How does a nanobody grip a small helical surface that mixes greasy side chains with charged ones? The target, an HTH luxR-type domain-containing protein from Actinomycetes, offers leucines and aromatic rings beside glutamates and arginines, so a binder must bury the former without stranding the latter. Nothing here is measured in the lab: every structure is computed, and every effect is judged from the predicted interface.

Target: MRIGRPVTSTLTPRELEVAELIAEGLSNPQIAVRLLIAKRTVDAHVRNILAKGGLASRTQVAAWFAERTQWADA

Starting nanobody: QVQLQESGGGLVQAGDSLRLSCAASGRTDNVYLVGWFRQAPGKEREFVAGILRVSGSTHYADFVKGRFTISRDNVKNTVYLQMNSLKPEDTAVYYCAAATSRSGGSFNSPYAYWGQGTQVTVSS

A model of the two together, with the target as the first chain:
């Protein structure tokens, strides 16, 4: 069971964009430049992604994002 | 809020090419990921290819191995799957599916909208 499990939480549109760029291998400063926002804002998005997903690391975010593109609900 | 319509399927010979189209309508401004899936009789639906809006990155299942290319035309709200060097084992119903910013935030499958499918049959 994941600690702090956010059973009903979902990523916001901005958090989803950040997760995509993490999966592309961008650092937080690079994400900030790409999205034209402050690095501290990206840092906060990453923390929220980890908390909402019950994920421990950027590596897990990247793996999760990459794998889910292949998931069908059927 | 998003409707998807596949087209371009048909009966072809092994080695032939086909281009599938997935036309999106409705609230398409929120579509961030489009994927192609296929399902052969008696098999589970499997991922073929996907394309992301923000990065433009494409992803392919291992079995594709350079034979298929996914692309998009944002003006026409259409995603294409160019299928070259078709083999009998590519015979399946091909579905396009879309994730929106709202559906893509889920920690399960991001694909909330599905087309009805287009049949591709490759004879030997």
């Amino acid at each position: 069971m994941r600690i702090g499990r956010p059973v009903t939480s979902t990523l916001t549109p901005r958090e989803l964009e950040v997760a995509e760029l993490i999966a592309e291998g961008l650092s937080n400063p690079q994400i900030a430049v790409r999205l034209l926002i402050a690095k501290r804002t990206v840092d906060a998005h990453v923390r929220n992604i980890l908390a909402k997903g019950g994920l421990a690391s950027r590596t897990q975010v990247a793996a999760w994002f990459a794998e889910r593109t292949q998931w069908a609900d059927a | 809020q998003v409707q998807l319509q596949e087209s371009g399927g048909g009966l072809v010979q092994a080695g032939d090419s086909l281009r599938l189209s997935c036309a999106a309508s409705g609230r398409t401004d929120n579509v961030y990921l489009v994927g192609w899936f296929r399902q052969a009789p008696g098999k589970e639906r499997e991922f073929v290819a996907g394309i992301l809006r923000v990065s433009g990155s494409t992803h392919y299942a291992d079995f594709v191995k350079g034979r298929f290319t996914i692309s998009r035309d944002n003006v026409k709200n259409t995603v294409y799957l160019q299928m070259n060097s078709l083999k009998p084992e590519d015979t399946a119903v091909y579905y396009c599916a879309a994730a929106t910013s709202r559906s893509g935030g889920s920690f399960n499958s991001p694909y909330a909208y599905w087309g009805q499918g287009t049949q591709v049959t490759v004879s030997s």

Numbering is sequential along each chain, and residues belong to the binder unless assigned to the target. Initially, CDR2 meets target E20 and E24, CDR3 reaches from target L11 to the C-terminal tail, and framework aromatics rest on that tail. This design is the current lead until another improves on it.

The L33G and S101P variant is built from the current lead and is the weaker predicted binder. L33 in CDR1 lies against target T69, and S101 in CDR3 against target P13. Glycine removes a side chain and proline restricts the backbone, but with no reliable pose for the variant, neither can be singled out.

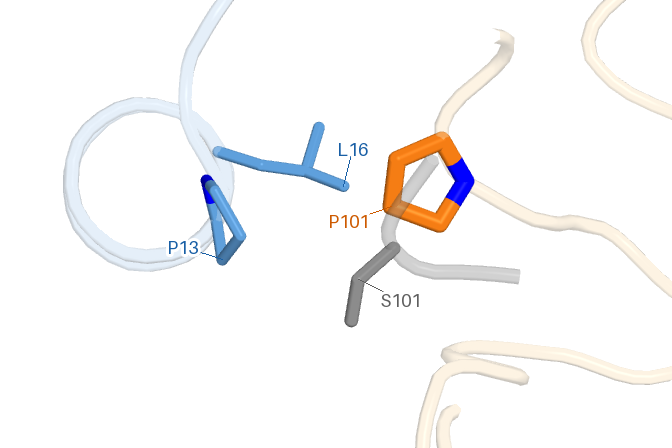
S101P by target P13 and L16, overlaid on the earlier pose, with the old side chain gray, the new orange and the target blue. Dashes in these pictures mark polar contacts in a single prediction; a bond that most other predictions lack is treated as absent in the text.

Relative to the current lead, L33V with V54P weakens the predicted association. Valine shortens the side chain facing target T69, while proline removes a backbone NH in CDR2, beside target E20. Either could disturb the fit, though the pose is too uncertain to tell.

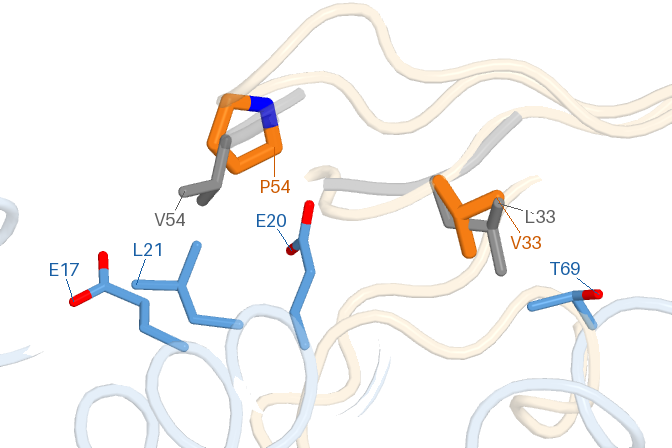
V54P and L33V on the earlier pose, with target E17, E20, L21 and T69.

The CDR3 pair A99Y and A112I is computed to be affinity-neutral. Neither alanine has a stable contact; Y99 reaches target W71, while I112 finds no partner. The binder shifts and framework F47 leaves target T69 and Q70, so gains and losses may cancel. The lead stays.

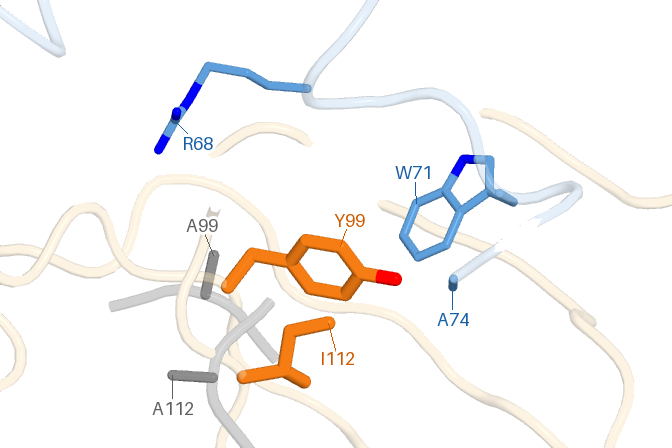
A99Y and A112I with target R68, W71 and A74.

In silico, V34Y with Y111A should lower affinity. V34 has no regular target contact, but Y111 lies on target T69 and hydrogen-bonds to its backbone. Alanine can do little of that, and a bulky Y34 may crowd the nanobody's own core. No dependable pose emerges to separate these possibilities.

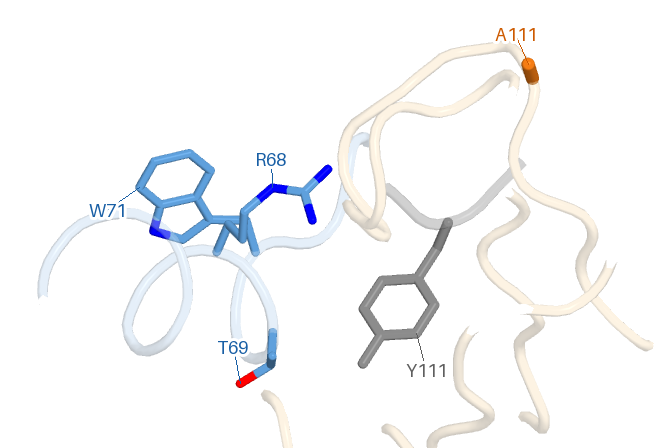
Y111A on the earlier pose, with target R68, T69 and W71.

With S101N, G104F and Y111F, predicted affinity is gained, and this design becomes the current lead. G104 offers only a backbone hydrogen bond to target R68; F104 keeps it and settles its ring among target L11, L16, W64, F65 and R68. N101 stays against target P13 and adds a hydrogen bond to the target's L11 backbone. As the pose shifts, F111 trades target T69 for W71. Filling a hydrophobic hollow is an attractive explanation, but the three substitutions share the credit.

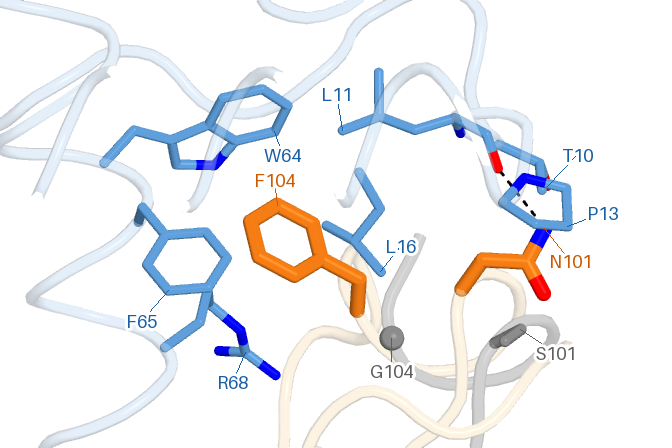
G104F and S101N with target T10, L11, P13, L16, W64, F65 and R68.

Built on this lead, the N101F and P110D variant is a much weaker predicted binder. Phenylalanine cannot make N101's side-chain hydrogen bond. Aspartate might seem suited to target R68, which P110 touches, but it also frees a backbone that proline constrains. The model cannot place this variant with confidence.

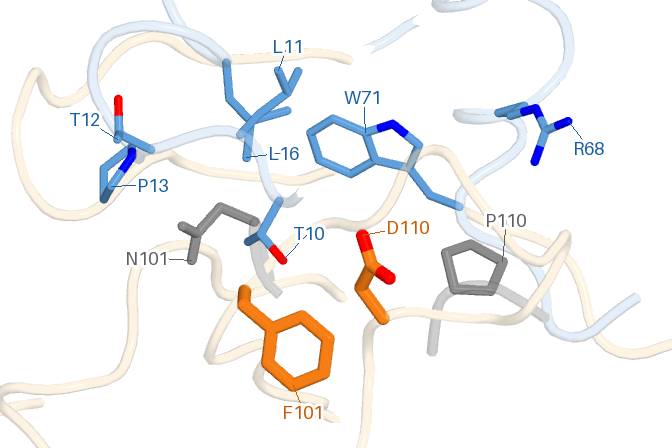
N101F and P110D with target T10, L11, T12, P13, L16, R68 and W71.

Compared with the current lead, L52Y, S55G and F107Y greatly weaken the modelled association. L52 sits against target E20 and F65, S55 hydrogen-bonds to target E20, and F107 only grazes target R68. Crowding at 52 or losing the serine hydroxyl could be costly, though there is no trustworthy pose to check.

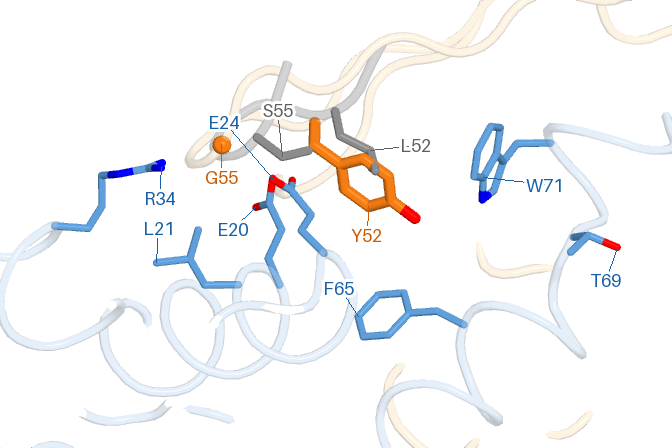
L52Y and S55G with target E20, L21, E24, R34, F65, T69 and W71.

N101D with F104G is classed as strongly affinity-reducing in the prediction, and the pose becomes uncertain. Glycine removes the ring from the hydrophobic hollow, while aspartate replaces an amide donor with a charge, a poor partner for a backbone carbonyl. Both plausibly hurt.

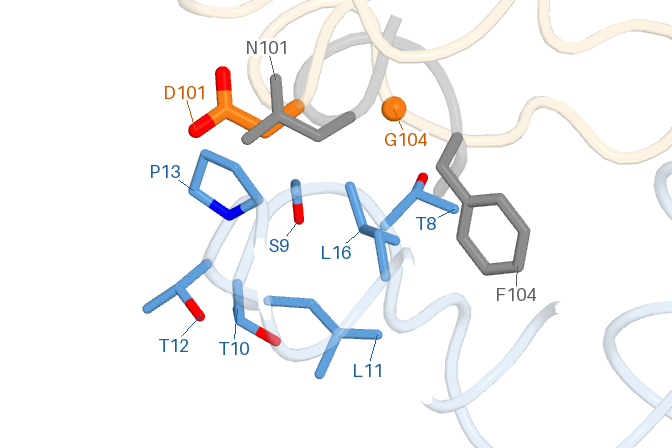
N101D and F104G with target T8 through P13 and L16.

In silico, L33G with A112I should raise affinity, making this the current lead. G33 gives up the leucine's contact with target T69 and just brushes target W71, which L52 now reaches. I112 still has no steady partner, and F104 loses its backbone bond to target R68. Removing leucine may make room for the tryptophan, although an indirect effect of I112 is possible. Both substitutions appeared earlier without a gain, so their partners or the surrounding sequence seem to matter.

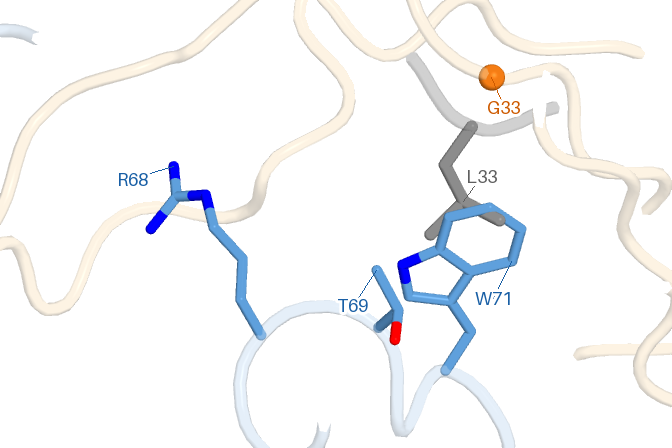
L33G with target R68, T69 and W71.

As a result of G33P and R102I, much predicted affinity is lost. P33 presses on target W71, and I102 meets target L16, W64 and F65. But R102's hydrogen bonds to the target's L11 backbone disappear, as does L52's contact with target F65. The new hydrophobic contacts apparently do not compensate.

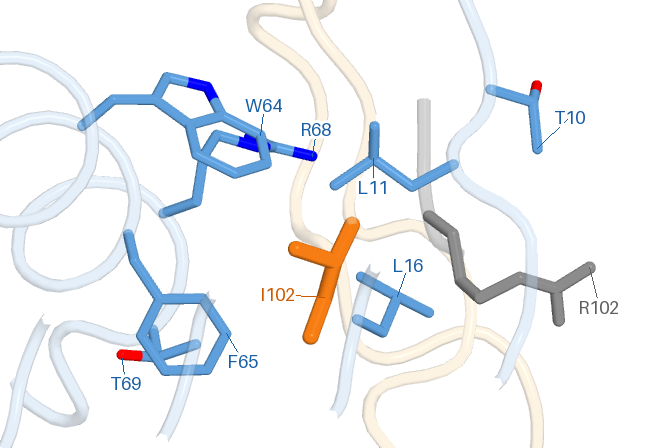
R102I with target T10, L11, L16, W64, F65, R68 and T69.

The D29N and G35A variant is a stronger predicted binder than its parent and becomes the current lead. Both CDR1 positions go from no stable contact to a glancing one, N29 with target P13 and A35 with target W71, while N101 adds target T12. Removing a negative charge or steadying the backbone may help, but such light contacts hardly explain the gain.

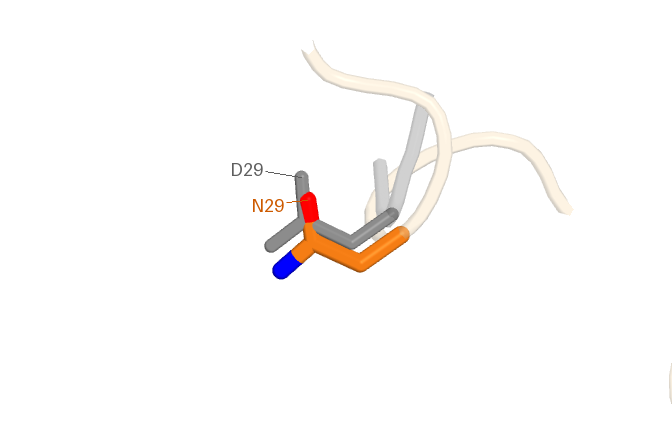
D29N, with no target residue close enough to draw.

Relative to this lead, R53F with F111I sharply weakens the predicted association and leaves the binder's placement unresolved. R53 forms a salt bridge with target E17, which phenylalanine cannot make. Isoleucine remains hydrophobic but lacks the flat face that F111 offers target W71. Either loss could matter.

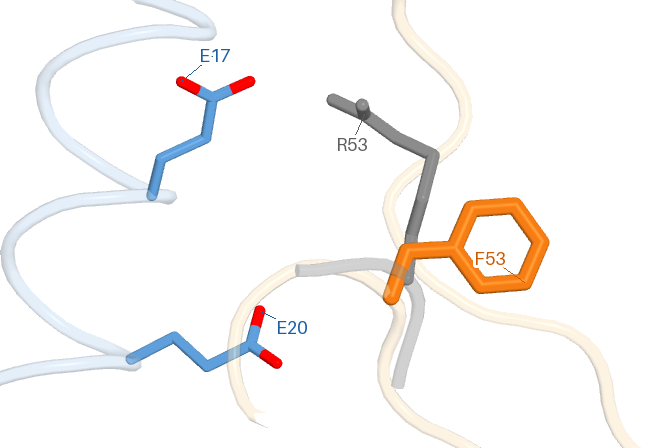
R53F on the earlier pose, with target E17 and E20.

V34Y with A99Y is predicted to be affinity-reducing. Position 34 only skims target W71 with either side chain. Y99, unlike alanine, rests on that tryptophan and hydrogen-bonds to the target backbone at W71 and A72. Yet the binder shifts, and N101 loses its bond to target L11, suggesting that a hold on the tail is bought at the other end of the site.

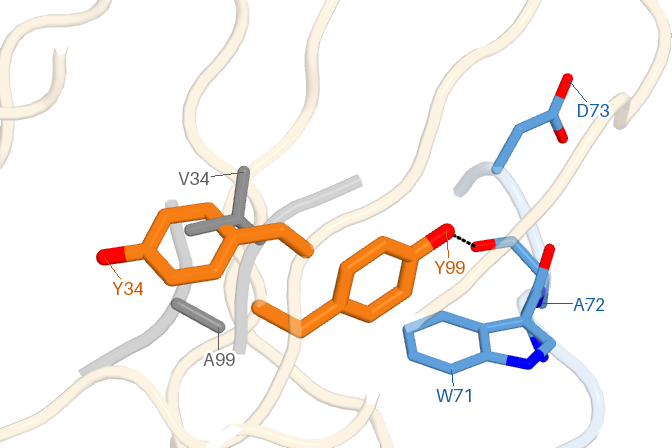
A99Y and V34Y with target W71, A72 and D73.

In silico, A99Y with N101P should lower affinity substantially. Y99 makes the same tail contacts, but P101 cannot donate a hydrogen bond to target L11 and lies against target L16 instead. In the shifted pose F104 loses target L16 and F65, so the CDR3 anchor appears to loosen.

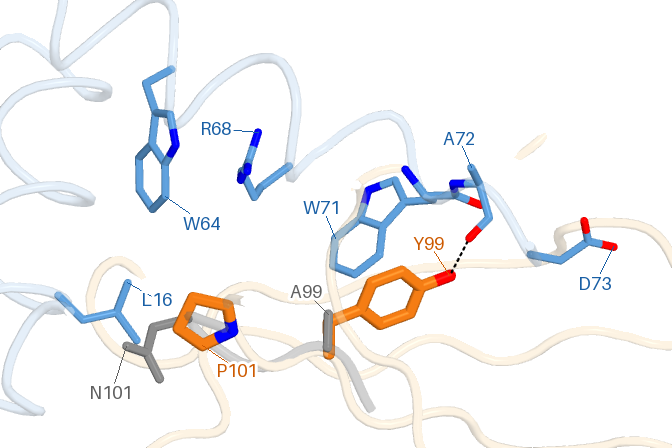
N101P and A99Y, the old binder overlaid on the new pose, with target L16, W64, R68, W71, A72 and D73.

With R102G and F104G, a large amount of computed affinity is lost. In this lead R102 merely grazes target T10, as does its replacement. G104, however, retains none of the ring's contacts, and the binder moves, taking L52 and H59 off target W71. The emptied hollow is the likelier cause, though a second glycine may also slacken the loop.

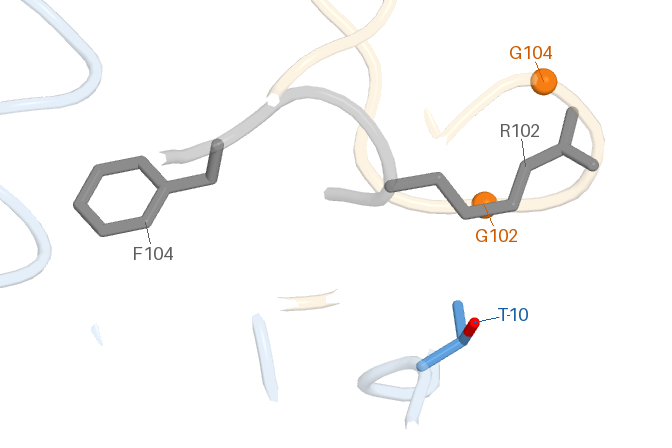
F104G and R102G, the old binder overlaid on the new pose, with target T10.

The G50D and L52T variant is predicted to bind far more weakly than the current lead, with no convincing pose. G50 lies at the edge of target W71, and L52 spans target E20, F65 and W71. A carboxylate and a shorter, polar side chain both seem ill-suited to this aromatic patch.

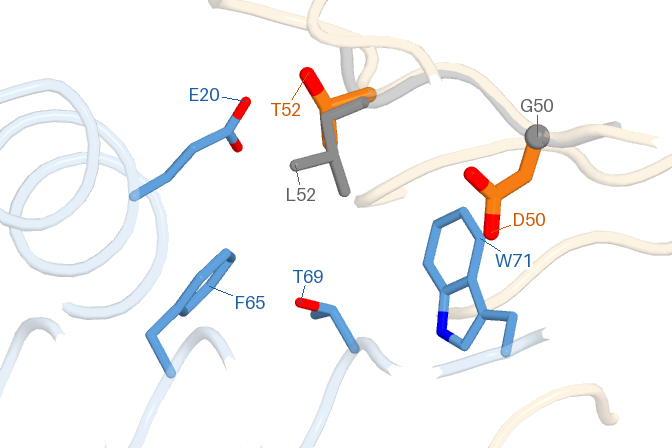
L52T and G50D on the earlier pose, with target E20, F65, T69 and W71.

Against the current lead, N101Y with F104L markedly weakens the modelled association. Tyrosine is probably too long to reproduce N101's bond to target L11, and leucine may fill the hollow less well than phenylalanine. Lacking a reliable pose, we cannot apportion the loss.

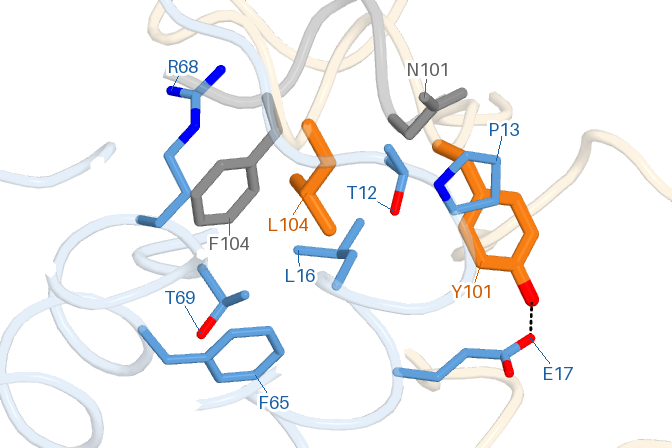
F104L and N101Y with target T12, P13, L16, E17, F65, R68 and T69.

G33S with F104I is computed to be strongly affinity-reducing, again without a secure pose. Serine adds a polar group beside target W71, and isoleucine substitutes a branched chain for the ring among target L11, L16, W64 and F65. Hydrophobicity alone may not suffice at 104, although G33S could contribute.

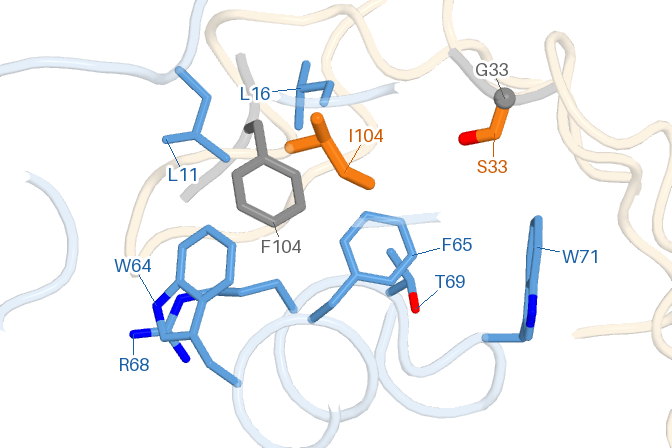
F104I and G33S with target L11, L16, W64, F65, R68, T69 and W71.

The best design overall carries D29N, L33G, G35A, S101N, G104F, Y111F and A112I. It is predicted to bind far better than the starting nanobody, with moderate confidence in its interface.

Final nanobody: QVQLQESGGGLVQAGDSLRLSCAASGRTNNVYGVAWFRQAPGKEREFVAGILRVSGSTHYADFVKGRFTISRDNVKNTVYLQMNSLKPEDTAVYYCAAATNRSFGSFNSPFIYWGQGTQVTVSS

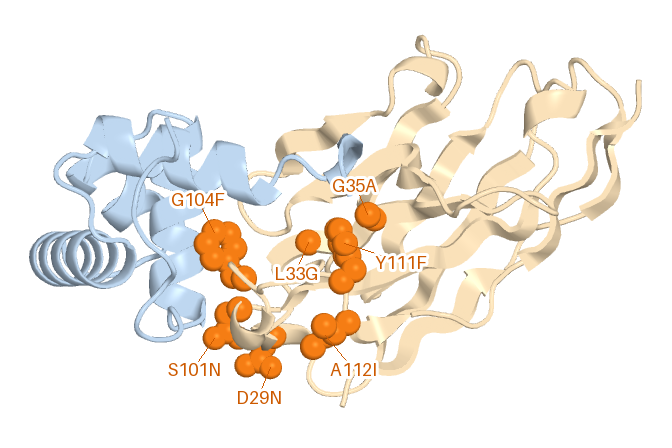
The whole final complex, with the target pale blue, the binder pale orange and side chains differing from the start as orange spheres.

The predictions favor a CDR3 anchor: phenylalanine at 104 in the hollow formed by target L11, L16, W64, F65 and R68, with asparagine at 101 bonding to the target's L11 backbone. They favor hydrophobic side chains around target W71, supplied by F47, L52 and F111 with H59 alongside, and small residues at 33 and 35. Along the acidic helix they favor polar partners in CDR2: R53 for target E17, S55 for target E20 and S57 for target E24.

Since substitutions always come in groups, what to avoid is likewise an inference. The predictions disfavor smaller or aliphatic residues at 104, aromatic, acidic or proline residues at 101, and replacing L52 or the charged and hydrogen-bonding side chains of CDR2. Tyrosine at 99 adds contacts but shifts the pose, and no design containing it improves predicted affinity.